An antibody Fv against the RRM domain of epithelial splicing regulatory protein 2

The binder covers a patch of strands and neighbouring loops on the RRM domain of human epithelial splicing regulatory protein 2. This surface mixes charged side chains, hydrophobic ones and exposed backbone.

Target sequence: DCVRLRGLPYTATIEDILSFLGEAAADIRPHGVHMVLNQQGRPSGDAFIQMTSAERALAAAQRCHKKVMKERYVEVVPCST

Starting design: VH: QVQLVQSGAEVKKPGASVKVSCKASGYTFTDGFIHWVRQAPGQGLEWMGYIYPYDGRTNYHQNFKDRVTMTRDTSISTAYMELSRLRSDDTAVYYCARSEVTPSGGKGLDPWGQGTTVTVSS VL: DIVMSQSPSSLSASVGDRVTITCKSSQSLYADYDGKNFLAWYQQKPGKSPKLLIYWASTRESGVPDRFSGSGSGTDFTLTISSLQPEDFATYYCQQSLDGYTFGQGTKLEIK

Predicted structure:
Amino acid sequence: DCVRLRGLPYTATIEDILSFLGEAAADIRPHGVHMVLNQQGRPSGDAFIQMTSAERALAAAQRCHKKVMKERYVEVVPCST
Amino acid sequence: QVQLVQSGAEVKKPGASVKVSCKASGYTFTDGFIHWVRQAPGQGLEWMGYIYPYDGRTNYHQNFKDRVTMTRDTSISTAYMELSRLRSDDTAVYYCARSEVTPSGGKGLDPWGQGTTVTVSS
Amino acid sequence: DIVMSQSPSSLSASVGDRVTITCKSSQSLYADYDGKNFLAWYQQKPGKSPKLLIYWASTRESGVPDRFSGSGSGTDFTLTISSLQPEDFATYYCQQSLDGYTFGQGTKLEIK
Repeated sequence: DCVRLRGLPYTATIEDILSFLGEAAADIRPHGVHMVLNQQGRPSGDAFIQMTSAERALAAAQRCHKKVMKERYVEVVPCST
Repeated sequence: QVQLVQSGAEVKKPGASVKVSCKASGYTFTDGFIHWVRQAPGQGLEWMGYIYPYDGRTNYHQNFKDRVTMTRDTSISTAYMELSRLRSDDTAVYYCARSEVTPSGGKGLDPWGQGTTVTVSS
Repeated sequence: DIVMSQSPSSLSASVGDRVTITCKSSQSLYADYDGKNFLAWYQQKPGKSPKLLIYWASTRESGVPDRFSGSGSGTDFTLTISSLQPEDFATYYCQQSLDGYTFGQGTKLEIK
């Protein structure tokens, strides 16, 4: 019931992630956007998005995988919690 | 050969607007971003923003966001930058330049257009 | 904005000299997940548009002579011209692309 975003721009915000996901953002669980930080406390380029169901997670990945955010491709793949 | 060819020089009065065009050739216009960068006489380079021709989304530098409009016409592979409410310190050479979409980004700006001189004087 | 500072502001050198130009950023330009520094170098000759020389701090753009090289990481970067040629008279700019785009103020290289 989760998707993993990989390759986020260094400056990506939660608002950027929601805009990138578009209609799929409505299927995110409350407080479901988790940006991953590296050991220095800086953006790692990863985020995990808790979705309302595995079906919604798969749909989001299919729609958004390898779409562009700020000059780069972002990978969107289903994942387990 | 990848080329960006810009419209010709403009002379404007304060308060007017200018619209500069940038025609792309030699690559698929919707595959990259078009940036606008200006250079005042004797000064360095100042990034104004970009447009993604694929869907028209833009990102404007804060200093220009209330006066600049970037658009494109994909049928003729042309990007446009319009700067309104011109003042004398907008006198500069305006360049368009391309960045490629890559897995990581950050590949720089290549190529650049030849530049368009805009002179704003009363 | 991430501030980019170049030094020196200008220099004169002779054909055949080795020239170095430095660029410092106010924040690290290293993107951990890509393993790359988002730093580029440009050459601009009088009356001409800028030309991309180096991207990702050290990767030479196609067609750029191998006398041009880039080095550095994080906040400190260097452009080196190993054997200066007459056609290298120009102004050189560094530029970050990690957060928006910011150019250094430029370094004017004059040939003696």

All structures and outcomes here are computed predictions, not measurements. Binder residues carry the label VH or VL, and residues without a chain label belong to the target. Numbering runs sequentially along each chain rather than following an antibody scheme. Each candidate is made from, and compared with, the baseline: the best design so far.

1. Q: VL D34, in CDR-L1, forms a salt bridge with target R72. After VL D34F, does the binder attach better than before? A: No, it is predicted to attach far less well, and the starting design remains the baseline. No reliable pose emerges. Phenylalanine is bulky and uncharged, so the loss of the salt bridge is a likely cause.

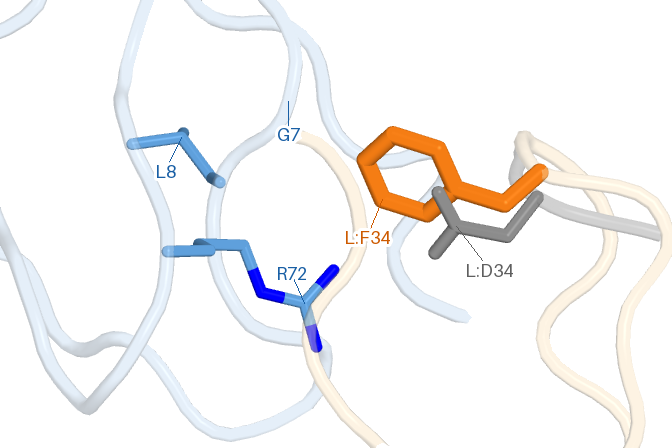
VL D34F is shown with target G7, L8 and R72, with the old side chain gray, the new one orange and target residues blue. Here and below, any dashes link polar atoms that lie close in one sampled model; the text counts only contacts that most of the models share.

2. Q: VL Y33, in CDR-L1, hydrogen-bonds to the backbone of target L8 and Y10 and rests against L8, S44 and G45. What's the likely effect of VL Y33N? A: Likely no real change, so the baseline stays. Asparagine keeps the bond to L8 and touches Y10 and S44, while VH T102 loses its backbone bond with target Y73. A small, neutral amide can apparently cover part of the tyrosine's role in this pose.

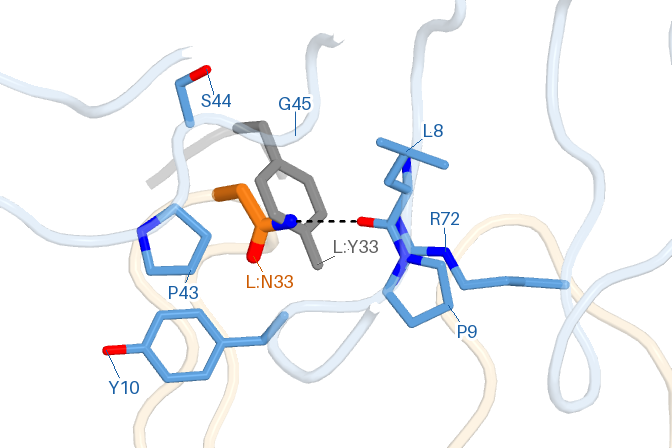
VL Y33N is shown with target L8, Y10, S44 and G45.

3. Q: VL Y33Q replaces the tyrosine lying against the target's L8 and S44 loops, and VL D34T replaces the partner of target R72. Does the pair weaken or strengthen binding? A: It greatly weakens predicted binding and is dropped. The binder has no dependable placement. Losing the salt bridge would fit candidate 1, but neither substitution is tested alone.

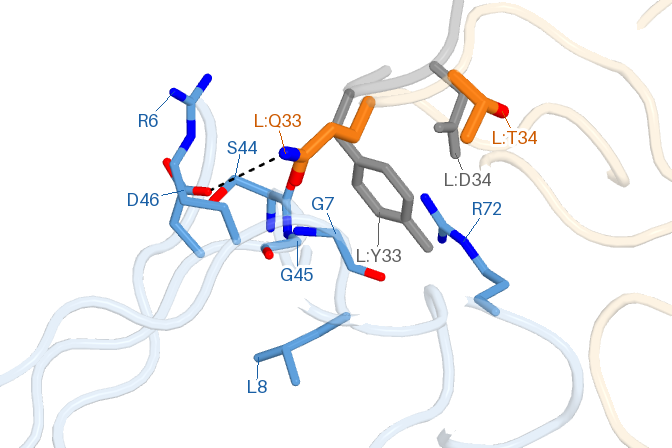
VL Y33Q and VL D34T appear with target L8, S44, G45 and R72.

4. Q: VL Y33D changes the same tyrosine, while VL L98H changes a CDR-L3 leucine that leans on target Y10. Does the binder now attach better? A: No, it is expected to attach much less well, and neither substitution is kept. The pose is too uncertain to read. Both substitutions make a packing side chain more polar, and this candidate cannot separate their effects.

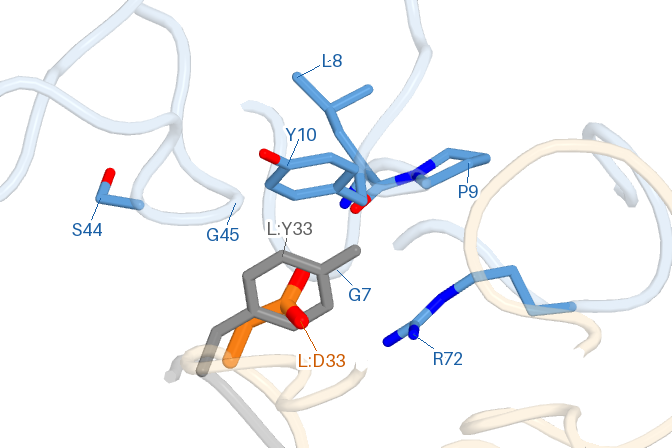
VL Y33D, with the variant laid onto the earlier design's pose, appears with target L8, Y10, S44 and G45.

5. Q: What's the likely effect of VL Y33D alone, replacing the tyrosine that bonds to the backbone of target L8 and Y10? A: Likely a large loss in binding, so the baseline holds. No trustworthy pose results. Aspartate resembles the tolerated asparagine in size, but its side chain is charged and cannot donate a hydrogen bond, which may make it a poor neighbour for backbone carbonyls.

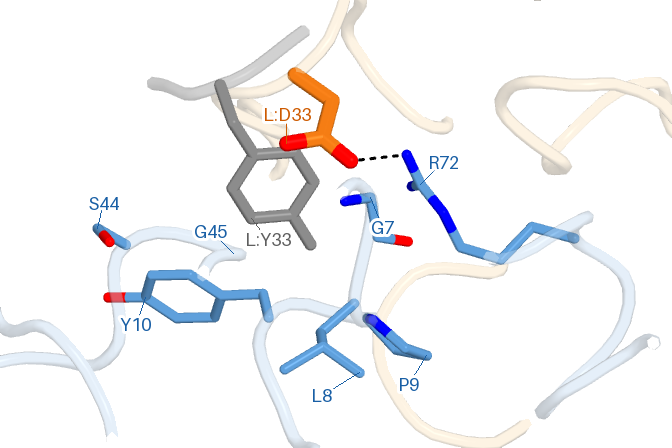
VL Y33D is drawn with target L8, Y10, S44 and G45.

6. Q: VH Y52, in CDR-H2, lies against target V68. Does VH Y52V weaken or strengthen binding? A: It weakens predicted binding and is set aside. The new contacts cannot be assigned with confidence. Valine is hydrophobic but short, and it probably cannot cover V68 as an aromatic ring does.

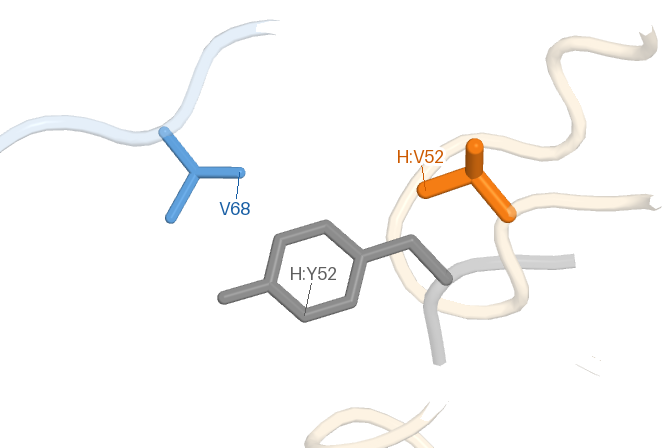
VH Y52V is shown with target V68.

7. Q: VL Y33L puts leucine where tyrosine both packs against and hydrogen-bonds to the target's loops. Does the binder attach better than before? A: No, it is predicted to attach less well, and the baseline is unchanged. Its position on the target is uncertain. The leucine side chain cannot form hydrogen bonds, which suggests that hydrophobic bulk alone is not enough here.

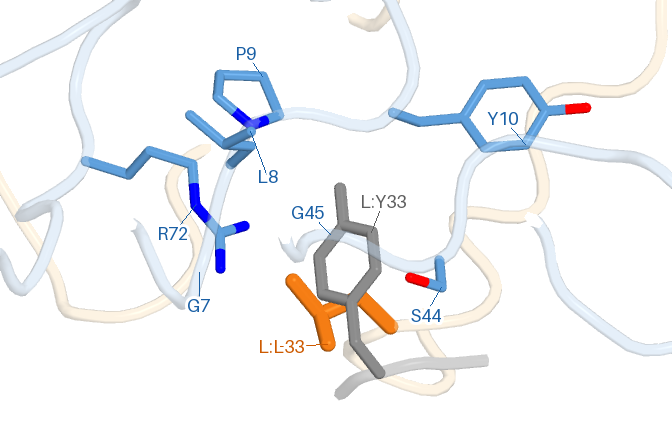
VL Y33L appears with target L8, Y10, S44 and G45.

8. Q: VH F33, in CDR-H1, touches target V68, K70 and E71, and VL D99, in CDR-L3, touches target T11. What's the likely effect of VH F33R with VL D99S? A: Likely a large loss in binding, and both are discarded. There is no reliable pose to inspect. Arginine may be repelled by K70 despite the nearby E71, but the serine could also contribute.

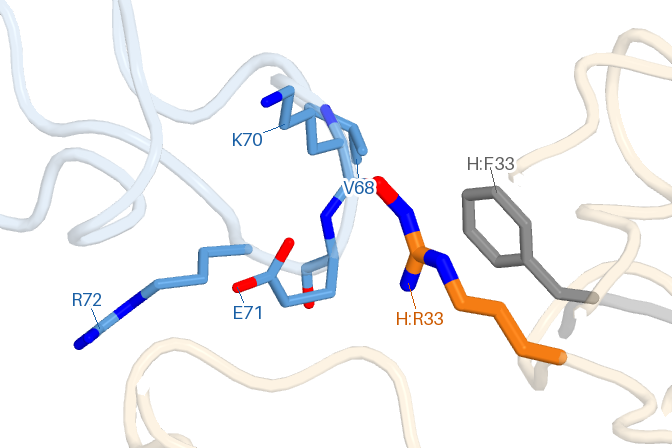
VH F33R is drawn with target V68, K70, E71 and R72.

9. Q: VL Y101, in CDR-L3, touches and hydrogen-bonds to target E71. Does VL Y101F, combined with VL Y33L at the target's L8 loop, weaken or strengthen binding? A: It sharply weakens predicted binding, so the baseline stands. The pose is again unresolved. The loss is larger than with VL Y33L alone, suggesting that the hydroxyl of VL Y101 helps, at least in this setting.

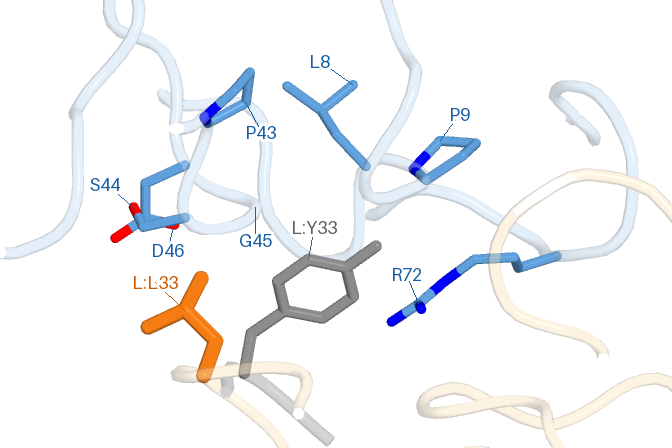
VL Y33L is shown with target L8, S44, G45 and D46.

10. Q: In CDR-H3, the backbone of VH T102 hydrogen-bonds to that of target Y73, and the backbone of VH S104 bonds to target R72. After VH T102D and VH S104D, does the binder attach better? A: Yes, it is predicted to attach better, and the pair enters the baseline. Both aspartates only graze R72, and VH D102 also brushes Y73. Elsewhere, VH Y50 gains a hydrogen bond to E71, VL D32 meets S44, and VL Y33 gains a backbone bond with S44. VH H35 and VH S99 lose their bonds to E71, and VH F33 leaves V68. These contacts do not clearly explain the gain. Negative charge near R72 may help, but neither substitution can be credited alone.

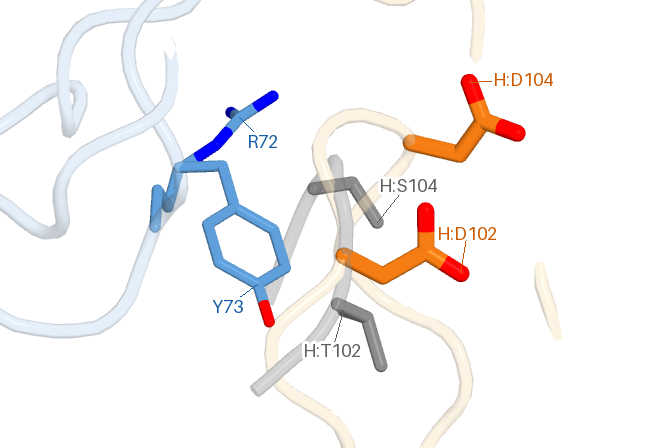
VH T102D and VH S104D appear with target R72 and Y73.

11. Q: VL Y33 now rests on target R6 and G7, and its backbone bonds to Y10 and S44. What's the likely effect of VL Y33N on this baseline? A: Likely a large loss in binding, so tyrosine stays. No convincing pose forms. The same substitution is neutral in candidate 2, but the ring now has different neighbours, which asparagine may be too small to reach. Tolerance on one baseline need not transfer to another.

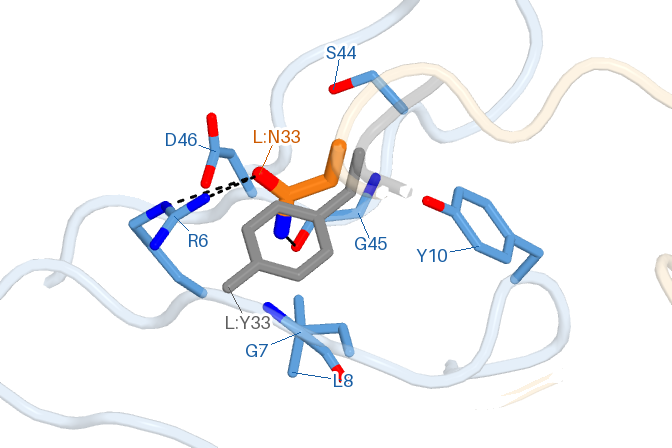
VL Y33N is drawn with target R6, G7, Y10 and S44.

12. Q: VL S28, in CDR-L1, makes only glancing contact with target R42. Does VL S28D weaken or strengthen binding? A: Neither; predicted binding is steady, and the substitution is not carried forward. Aspartate touches and hydrogen-bonds to target Q40, and its backbone bonds to R42. Such bonds at the rim may do little more than replace bonds to water.

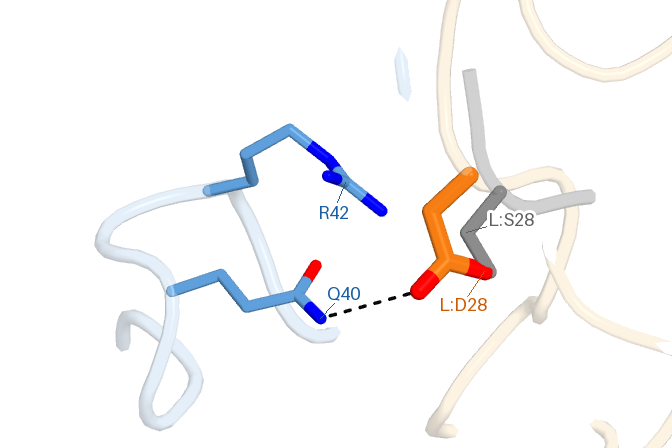
VL S28D is shown with target Q40 and R42.

13. Q: VH R57, in CDR-H2, hydrogen-bonds to the backbone of target V68. After VH R57W, does the binder attach better? A: No, it is expected to attach far less well, and arginine is retained. Tryptophan loses that bond and merely skims K70. Its rigid ring probably cannot bring a donor to the backbone as the long, flexible arginine does.

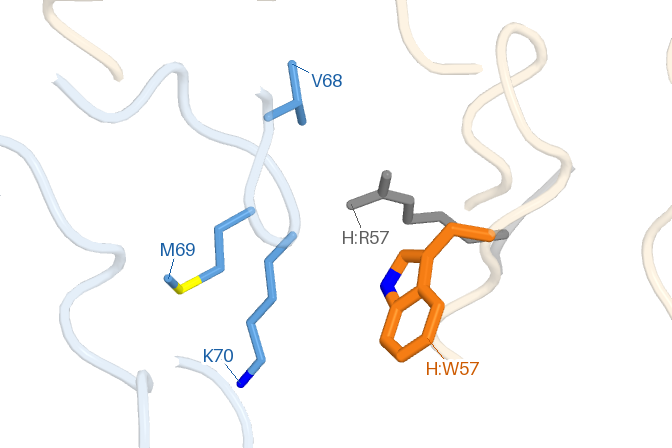
VH R57W appears with target V68, M69 and K70.

14. Q: VH F33 sits against target K70 and E71 in this baseline. What's the likely effect of VH F33Q? A: Likely a large loss in binding, leaving the baseline as it is. The binder cannot be placed with confidence. The flat ring may suit the hydrocarbon stems of K70 and E71 better than a flexible polar side chain does, a reading that also fits candidate 8.

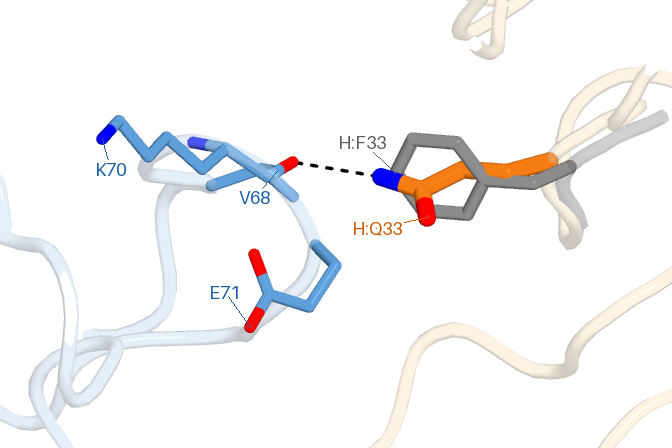
VH F33Q is drawn with target V68, K70 and E71.

15. Q: VH Y52 still lies against target V68. Does VH Y52W weaken or strengthen binding? A: It strengthens predicted binding and joins the baseline. Tryptophan keeps the V68 contact, while VH R57 gains a hydrogen bond to the backbone of K70 and VH F33 loses touch with K70. With valine worse and tryptophan better than tyrosine, a broad aromatic face seems to suit V68.

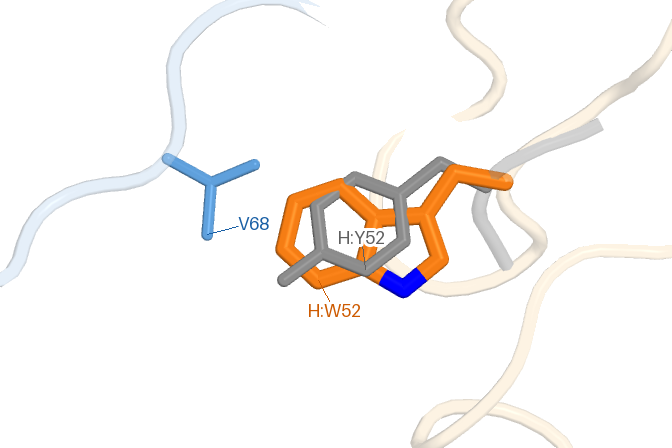
VH Y52W is shown with target V68.

16. Q: VL A31, in CDR-L1, touches target Y10. After VL A31Y, does the binder attach better than before? A: Yes, it is predicted to attach far better, and this candidate becomes the baseline. Tyrosine keeps the Y10 contact, reaches G45 and R72, and hydrogen-bonds to the backbone of L8. Elsewhere, VH V101 gains contact with V68, VH D102 forms a backbone bond with E71, and the backbone of VL Y30 bonds to R42. VL D32 leaves S44, and VL Y33 gives up its backbone bonds to Y10 and S44. The new ring probably fills space that alanine leaves open, taking a role much like that of VL Y33 in the starting design.

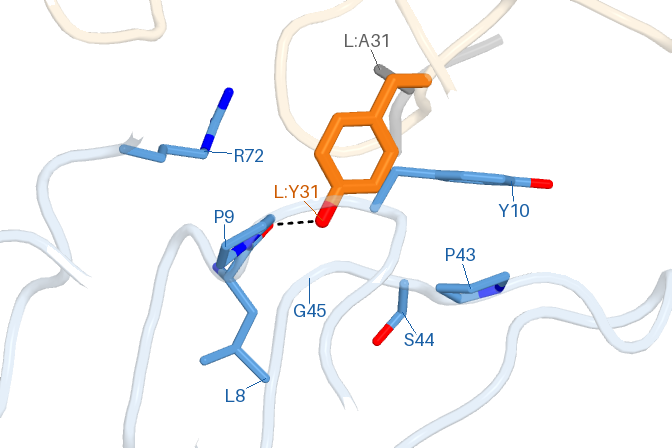
VL A31Y appears with target L8, Y10, G45 and R72.

17. Q: VH R57 now hydrogen-bonds to the backbone of target V68 and K70 and also lies against V68. What's the likely effect of VH R57V? A: Likely a large loss in binding, and the substitution is dropped. Valine makes no lasting contact with the target, and VH Y50 loses its hydrogen bond to E71. As with tryptophan, the probable cause is the loss of arginine's long reach to the target backbone.

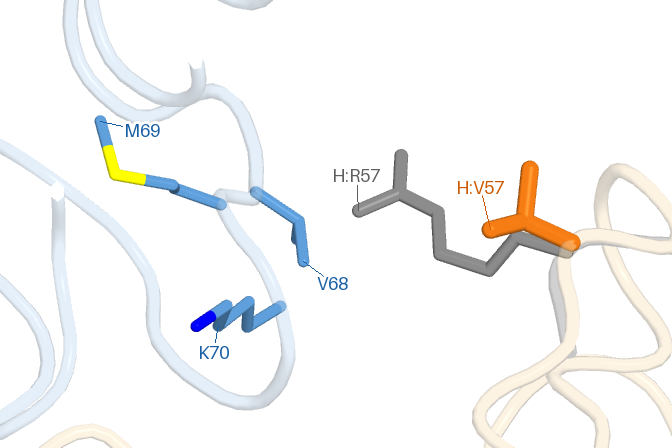
VH R57V is drawn with target V68, M69 and K70.

The best design overall is candidate 16, which carries VH Y52W, VH T102D, VH S104D and VL A31Y. It is predicted to bind far better than the starting design, and its interface is modelled with confidence.

Final design: VH: QVQLVQSGAEVKKPGASVKVSCKASGYTFTDGFIHWVRQAPGQGLEWMGYIWPYDGRTNYHQNFKDRVTMTRDTSISTAYMELSRLRSDDTAVYYCARSEVDPDGGKGLDPWGQGTTVTVSS VL: DIVMSQSPSSLSASVGDRVTITCKSSQSLYYDYDGKNFLAWYQQKPGKSPKLLIYWASTRESGVPDRFSGSGSGTDFTLTISSLQPEDFATYYCQQSLDGYTFGQGTKLEIK

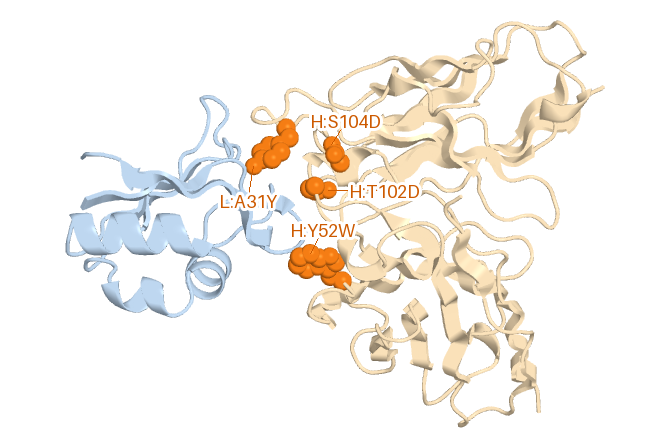
The whole final complex is shown with the target pale blue, the binder pale orange and the side chains that differ from the start as orange spheres.

What does this target want from a binder? On the VL side, the predictions favor aromatic residues against the target's loops: VL Y31 to meet Y10, G45 and R72 and bond to the L8 backbone, and VL Y33 to cover R6, G7 and G45. They also favor the acidic VL D34 opposite R72. VL D32, VL L98 and VL D99 add contacts with N38, Y10 and T11 respectively, though none is tested alone.

On the VH side, the predictions favor a large aromatic, VH W52, on V68, the ring of VH F33 against E71, and a long hydrogen-bond donor, VH R57, for the backbone of V68 and K70. VH Y50 bonds to E71, and VH V101 supplies packing against V68, R72 and Y73. VH D102 and VH D104 are favored as a pair, even though the former ends up close to the like charge of target E71.

The predictions argue against removing the salt bridge to R72, replacing VH R57 with a hydrophobic residue, or trading interface rings for aliphatic or charged side chains. Even a neutral polar replacement for a ring is risky, and one that is tolerated needs checking again whenever the baseline changes.